# A nanobody against a DUF1652 protein

The target is a DUF1652 domain-containing protein from Gammaproteobacteria, possibly one domain of it. Nothing here is measured in a lab: structures and outcomes alike are computed predictions.

Target: MPKDLSAQEAAGIIESAFVPLRCVAEPWDNDYRIRFRIFDSNDKPMLRMDAVLRPTFQDAKSLEFLLNQVRGRVARKGIELAPWSLPSRPDPAAA

Starting nanobody: QVQLVESGGGLVQAGGSLRLSCAASGYTSSIAAMGWFRQAPGKEREGVAAMDISFDLPLYADSVKGRFTISRDKGKNTVYLQMDSLKPEDTATYYCAAFTSGRRSRSGSHWGQGTQVTVSS

Backbone model:
């Protein structure tokens, strides 16, 4: 069985999804949620997700779907993000 | 400062359906997400479904995709969990939870009392 992502693994993945913008993600509430913030090139907050809940972040496909929705919202603000995809594992060397 | 009232649990045969509801009151404008979690005896509480309020976006644990549907009542802070094609493995206490905006992890989660769902063979 594929294992669920830990909150720490999911937070790292979230932080990688918005390059070149800075993103900070933190597990909260005994890992029942992750909060993350995205900053613009002037280091000003531009988007915040306060509650990425465990059903979302524990499943890599659900997390990827959410992050693509958030990336779309960032792009609609006129910002060009680097291409990104979620690897099926935290270490994609075997893929 | 957020109160959750949940209902809809019960006993059902495998293959059957149930609909859970959860109404939030109090400072509901600060709610960023609502979701359903479940816990079977001797197991850790696991996430089932989530509704992100800002994106109006339903999301699911892989084990319930295609069988469960989370939805939200327009103009109210009420979420529903439609559970179809129920299996004995879905037997658990189901908890509604609401998560508020801000950086306060200790004060930002609100939980219902739980409702029992029992699926018999």
């Amino acid at each position: 069985m594929p294992k669920d992502l830990s909150a720490q693994e999911a937070a790292g993945i979230i932080e990688s999804a918005f390059v070149p913008l800075r993103c900070v993600a933190e597990p909260w509430d005994n890992d029942y949620r992750i909060r993350f913030r995205i900053f613009d090139s002037n280091d000003k907050p531009m988007l915040r997700m306060d509650a990425v809940l465990r059903p979302t972040f524990q499943d890599a496909k659900s997390l990827e779907f959410l992050l693509n929705q958030v990336r779309g919202r960032v792009a609609r603000k006129g910002i060009e993000l680097a291409p990104w995809s979620l690897p099926s594992r935290p270490d994609p060397a075997a893929a | 400062q957020v109160q959750l009232v949940e209902s809809g649990g019960g006993l059902v045969q495998a293959g059957g359906s149930l609909r859970l509801s959860c109404a939030a009151s109090g400072y509901t404008s600060s709610i960023a997400a609502m979701g359903w979690f479940r816990q079977a005896p001797g197991k850790e509480r696991e996430g089932v479904a989530a509704m992100d309020i800002s994106f109006d976006l339903p999301l699911y644990a892989d084990s319930v995709k295609g069988r469960f549907t989370i939805s939200r009542d327009k103009g109210k802070n009420t979420v529903y969990l439609q559970m179809d094609s129920l299996k004995p493995e879905d037997t658990a206490t189901y908890y509604c939870a609401a998560f508020t905006s801000g950086r306060r992890s200790r004060s930002g989660s609100h939980w219902g009392q739980g409702t029992q769902v029992t699926v018999s063979s």

Numbering runs sequentially along each chain, not by an antibody scheme. Residues belong to the nanobody unless marked as the target's.

In the starting design, CDR2 lies against the target's helical face, with F55, L57 and L59 doing the packing. F99 in CDR3 and framework residues F37, R45 and W111 gather around target Y32, while A33, A50 and F99 meet target L53. Each trial mutates the reference, meaning the best design so far.

## CDR2 and CDR3 side chains

### Trial 1

Problem: What do F55D and L59S do together in CDR2?

Solution: Predicted affinity falls, and the complex has no reliable pose. In the reference, F55 packs on target M49, Q69, V70 and R73, and L59 on target T56 and L66. Small polar replacements probably leave these surfaces uncovered, though neither mutation is tested alone.

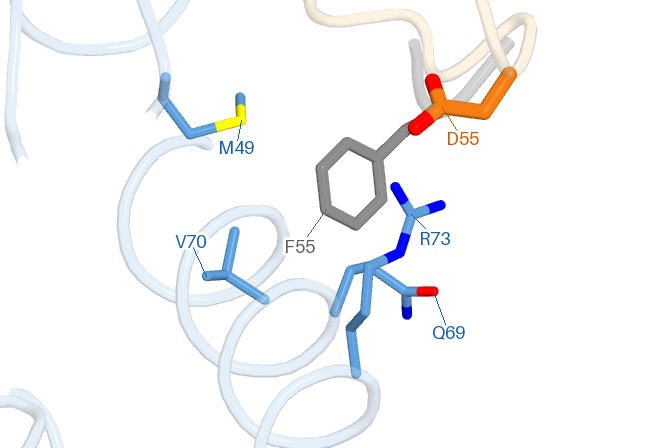
F55D laid onto the earlier pose near target M49, Q69, V70 and R73, with the old side chain gray, the new one orange and the target's residues blue. Dashes in these pictures mark polar contacts in a single prediction; a bond that most other predictions lack is treated as absent in the text.

### Trial 2

Problem: How does S54N in CDR2 fare alongside S109D in CDR3?

Solution: The modelled interface deteriorates sharply, leaving placement uncertain. S54 hydrogen-bonds to target R73 in the reference, and S109 grazes target D29. Asparagine may crowd the first site, or aspartate may repel the acid at the second.

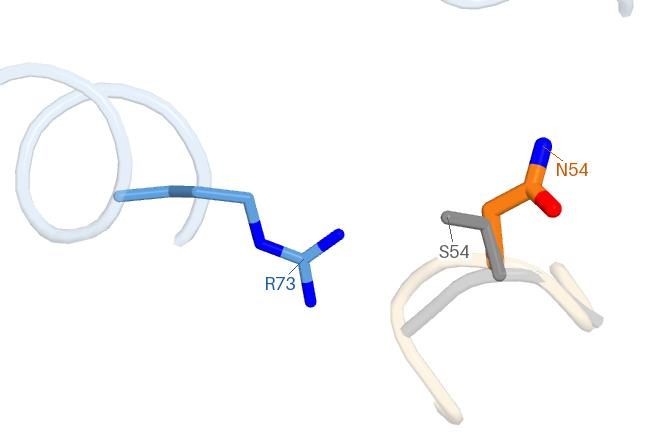
S54N overlaid on the earlier pose beside target R73.

### Trial 3

Problem: What follows from F99Y in CDR3?

Solution: The variant is predicted to bind worse, with no dependable pose. F99 nestles among target Y32, R33, A51 and L53. Tyrosine adds only a hydroxyl, which may lack room or a hydrogen-bond partner there.

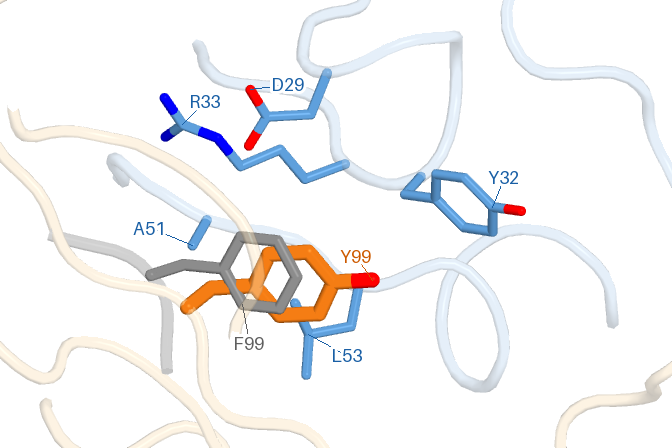
F99Y among target Y32, R33, A51 and L53.

### Trial 4

Problem: Does S109T in CDR3 make a difference?

Solution: Predicted affinity falls steeply, and the docking becomes uncertain. The serine's faint contact with target D29 hardly explains this, although threonine's branching could disturb the loop.

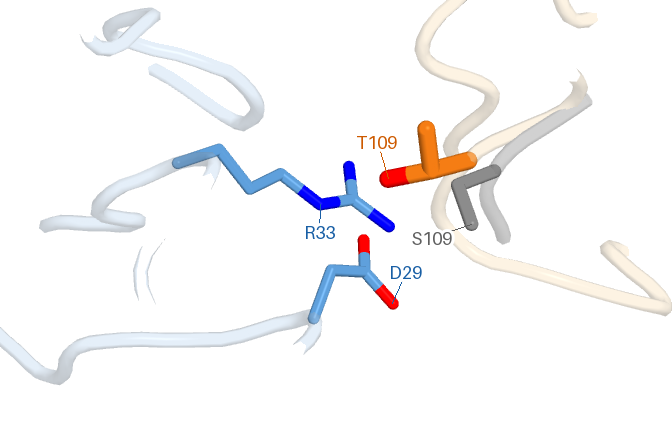
S109T overlaid on the earlier pose near target D29 and R33.

### Trial 5

Problem: What is the effect of F99E?

Solution: The modelled interface deteriorates, and no clear pose emerges. Glutamate could in principle pair with target R33, but that apparently cannot replace the ring's packing on target Y32, A51 and L53.

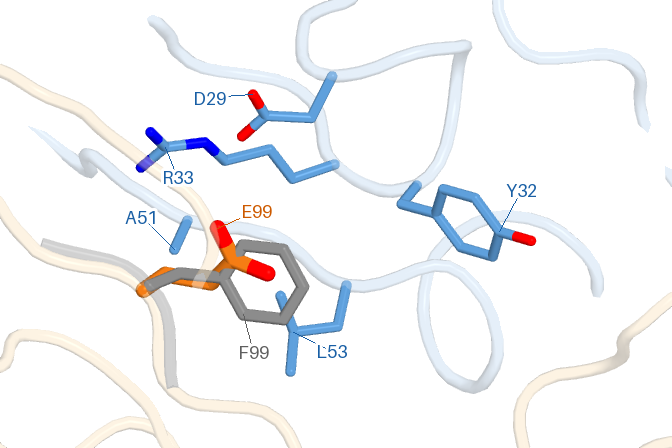
F99E overlaid on the earlier pose by target Y32, R33, A51 and L53.

## Target L53 and the helical face

### Trial 6

Problem: What happens with A33V in CDR1 and L57I in CDR2?

Solution: The pair is predicted to bind far worse and cannot be placed reliably. A33 rests on target L53, and L57 on target F65. Both replacements stay hydrophobic but branch close to the backbone, so shape may be the difficulty at either site.

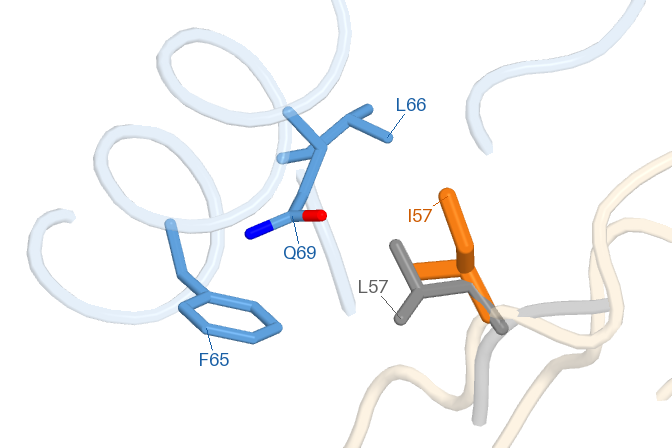
L57I overlaid on the earlier pose near target F65, L66 and Q69.

### Trial 7

Problem: How does L59Y in CDR2 compare with the reference?

Solution: Predicted affinity falls, and the pose is in doubt. Leucine packs on target T56 and L66, a partly nonpolar patch where tyrosine's hydroxyl may be costly to bury.

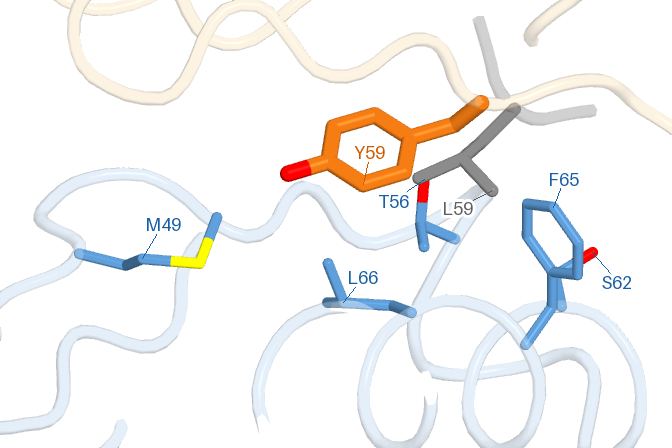
L59Y near target T56, S62, F65 and L66.

## CDR3 near target D29 and D50

### Trial 8

Problem: What does S101K do in CDR3?

Solution: The modelled interface improves, and this variant becomes the reference. Serine's hydrogen bond to target D50 gives way to a glancing lysine contact, and L59 loses its packing on target L66. These contacts do not explain the gain, though longer-range attraction between lysine and the acid might contribute.

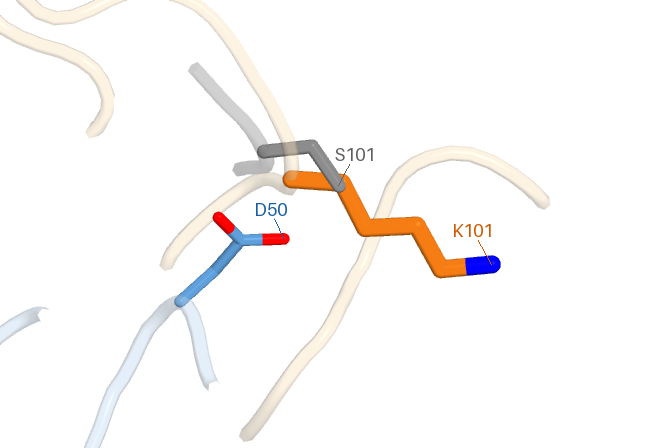
S101K beside target D50.

### Trial 9

Problem: How does the design respond to S109Y?

Solution: It is predicted to bind much worse, without a settled pose. In this reference, S109 packs on target D29. With threonine also faring poorly, the position may have little room for more than serine.

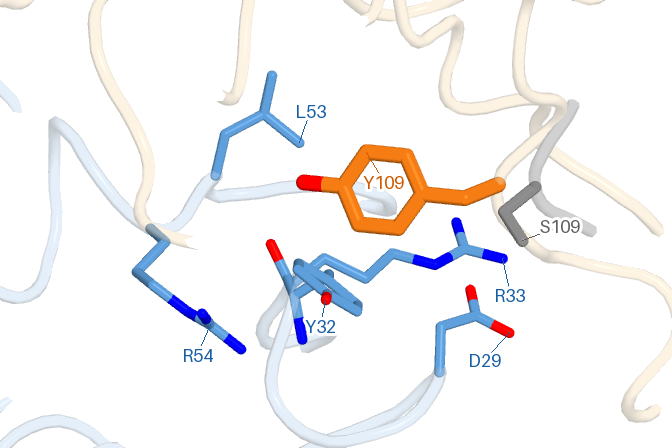
S109Y overlaid on the earlier pose near target D29, Y32 and R33.

### Trial 10

Problem: What comes of F99W?

Solution: The modelled interface deteriorates badly, and the arrangement is uncertain. F99 now packs on target Y32, R33 and L53. Tryptophan is also aromatic, but its double ring may overfill the space.

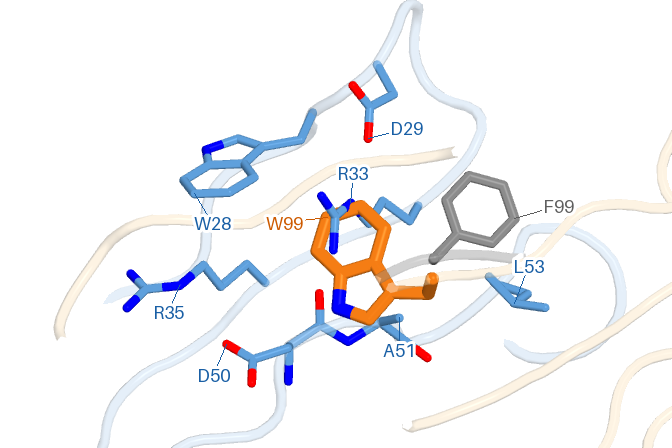
F99W overlaid on the earlier pose near target W28, R33, A51 and L53.

## In and around the CDR2 contacts

### Trial 11

Problem: What do S54A and L59I do together in CDR2?

Solution: Predicted affinity drops heavily, with no trustworthy pose. Alanine removes the hydroxyl from S54, which hydrogen-bonds to target R73, while isoleucine reshapes the side chain lying on target T56 and S62. Either could be responsible.

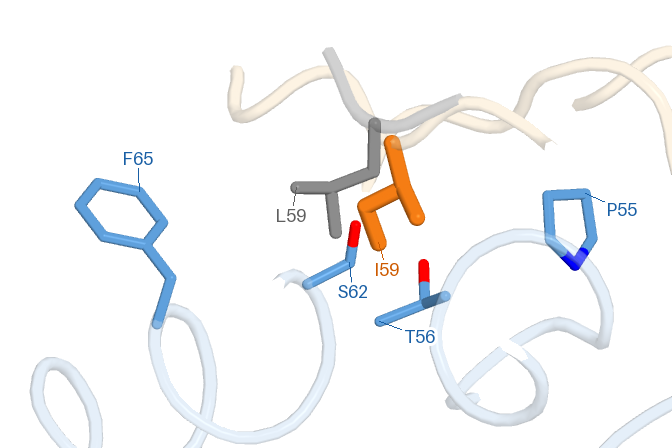
L59I overlaid on the earlier pose near target P55, T56, S62 and F65.

### Trial 12

Problem: How does M34F in CDR1 fare with F55S in CDR2?

Solution: This combination is predicted to bind far worse, and its placement is unresolved. M34 only brushes target L53, whereas F55 covers target M49, Q69, V70 and R73. Losing that cover is a plausible cause, but a ring at 34 could also disturb the nanobody's core.

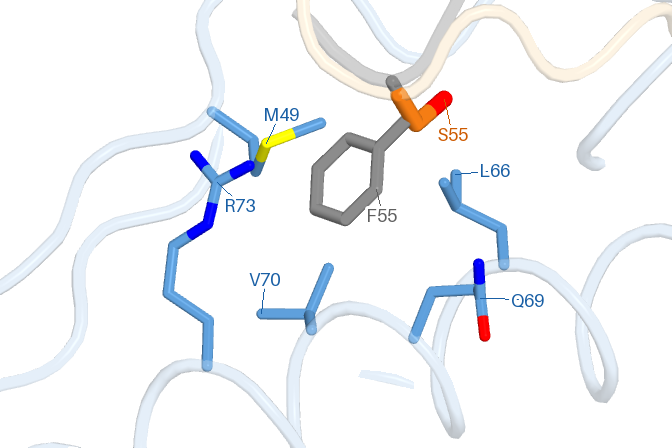
F55S overlaid on the earlier pose near target M49, Q69, V70 and R73.

### Trial 13

Problem: What does F99Y in CDR3 do now that K101 is present?

Solution: Predicted affinity falls sharply, again without a reliable pose. The site formed by target Y32, R33 and L53 seems to prefer an unsubstituted phenyl ring in both backgrounds.

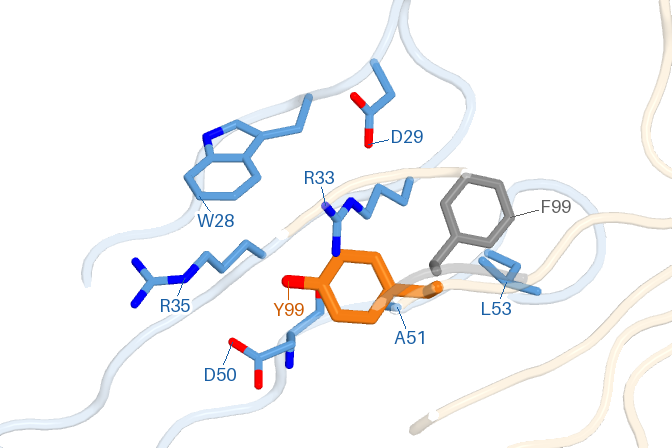
F99Y overlaid on the earlier pose near target W28, R33, A51 and L53.

### Trial 14

Problem: What is the effect of F55L in CDR2?

Solution: Predicted affinity rises, and F55L joins S101K in the reference. Leucine keeps the packing on target M49 and R73 but gives up target Q69 and V70. L59 regains target L66, while hydrogen bonds from R45 to target R54 and from S54 to target R73 disappear. A smaller hydrophobic side chain may let CDR2 settle more comfortably against the helix.

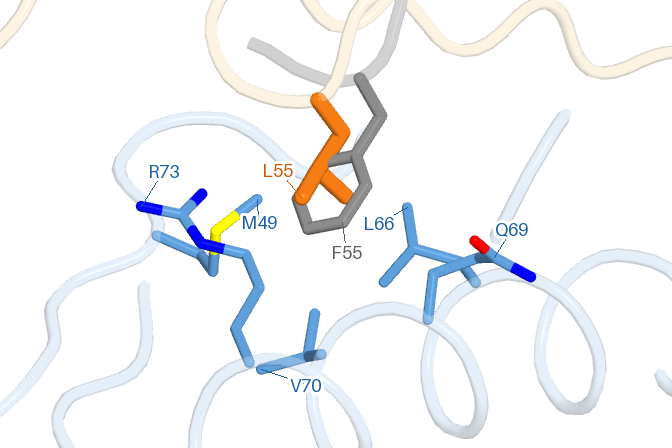
F55L among target M49, L66, Q69, V70 and R73.

### Trial 15

Problem: Does D52E in CDR2 matter?

Solution: The modelled interface deteriorates greatly, and the pose becomes unclear. D52 only skims target M49 and A51, so its contacts explain little. The charge is unchanged, which suggests that the extra length interferes with the fit or the loop's shape.

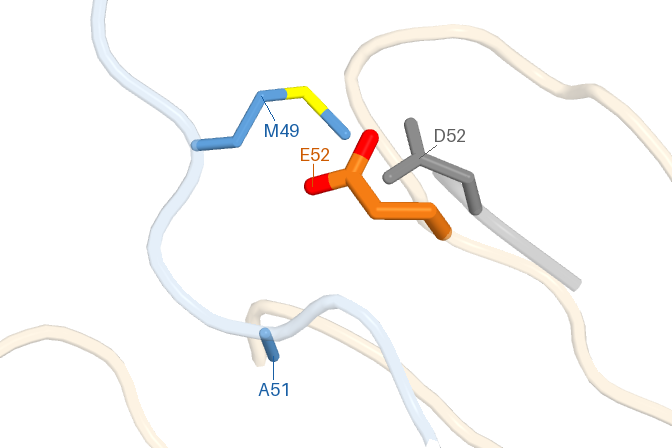
D52E beside target M49 and A51.

### Trial 16

Problem: What follows from S54L?

Solution: The variant is predicted to bind much worse and has no convincing pose. S54 now touches target M49 and R73 only lightly. Leucine may be too bulky or too nonpolar for this spot.

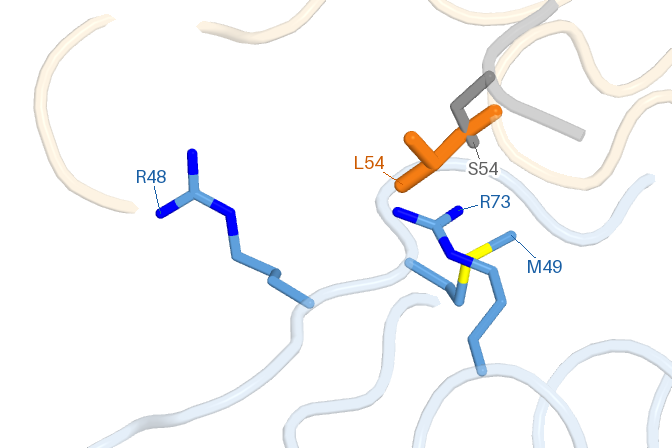
S54L overlaid on the earlier pose near target R48, M49 and R73.

### Trial 17

Problem: How does L55P compare?

Solution: Predicted affinity plunges, and the docking is uncertain. Proline probably cannot match leucine's reach toward target M49 and R73, and it restricts the backbone of CDR2.

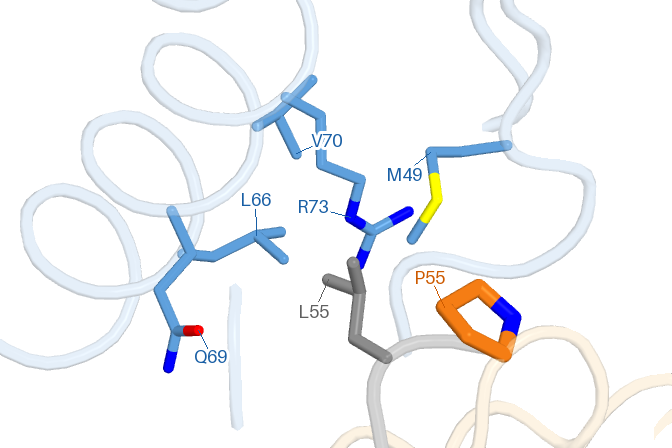
L55P near target M49, L66 and R73.

## Around target D50 and T56

### Trial 18

Problem: What does A32V do in CDR1?

Solution: The modelled interface deteriorates. Like alanine, valine makes only slight contact with target D50 and A51. R45 recovers its backbone hydrogen bond to target R54, but G102 loses one to target D50, so the added bulk may nudge CDR3 aside.

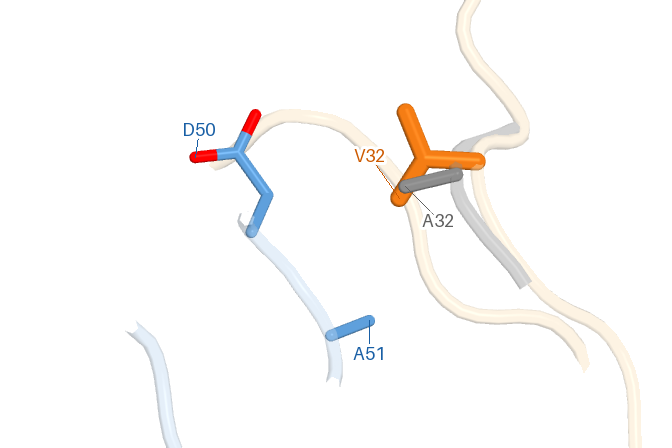
A32V beside target D50 and A51.

### Trial 19

Problem: What happens with L59F in CDR2 and K101S in CDR3?

Solution: The modelled interface improves greatly, and this becomes the reference. Phenylalanine keeps leucine's contacts with target T56, S62 and L66 and adds target F65, while the restored serine hydrogen-bonds to target D50 again. F37 loses its packing on target P55, and backbone hydrogen bonds from Y60 to target S62 and from G102 to target D50 vanish. Fuller coverage of the helix is a plausible reason for the gain, but the two mutations' shares cannot be separated.

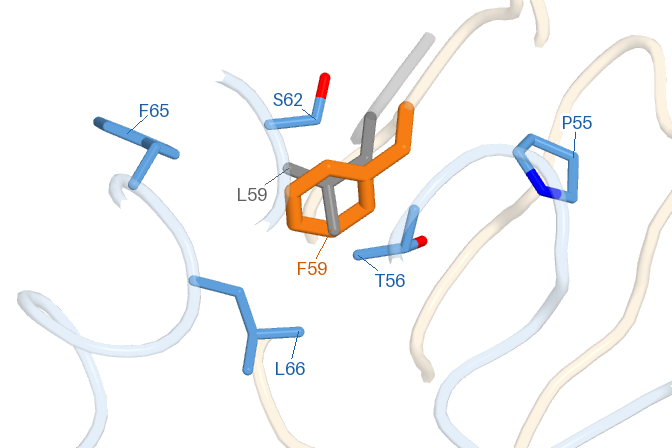
L59F among target P55, T56, S62, F65 and L66.

## The whole interface

The best design overall comes from trial 19. With position 101 back to serine, it differs from the start only by F55L and L59F. It is predicted to bind far better than the start, with a confidently modelled interface.

Final nanobody: QVQLVESGGGLVQAGGSLRLSCAASGYTSSIAAMGWFRQAPGKEREGVAAMDISLDLPFYADSVKGRFTISRDKGKNTVYLQMDSLKPEDTATYYCAAFTSGRRSRSGSHWGQGTQVTVSS

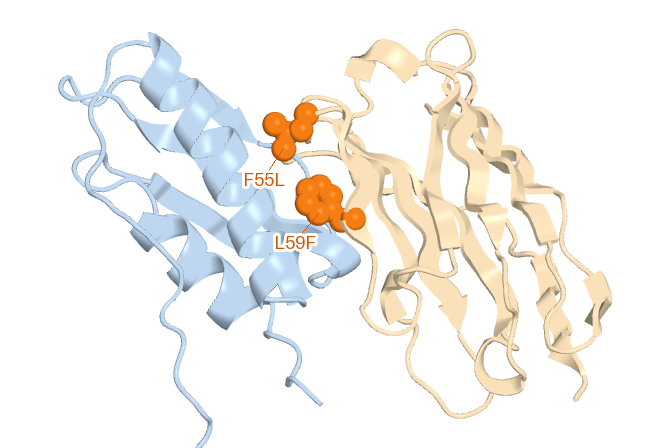
The final complex, with the target pale blue, the nanobody pale orange and the side chains that differ from the start as orange spheres.

## What this target wants from a binder

The predictions favor a hydrophobic CDR2 against the helical face. L55 covers target M49, L66 and R73, L57 meets target F65 and Q69, and F59 spans target T56, S62, F65 and L66. Phenylalanine at 59 is supported only together with S101.

They also favor F99 against target Y32, R33 and L53, since every replacement tried there lowers predicted affinity. F37, R45 and W111 surround target Y32, and small alanines at 33 and 50 lie on target L53. Among the polar contacts, S101 hydrogen-bonds to target D50, the backbones at T100 and S54 bond with target R33 and R73, and K65 forms a salt bridge with target D59. Lysine is also tolerated at 101.

The predictions argue against polar residues or proline at 55, tyrosine at 59, and larger side chains at A32, D52, S54 and S109, although the evidence on polar residues at 55 comes only from paired mutations. Even a position that makes little contact with the target may need a side chain of just the right size.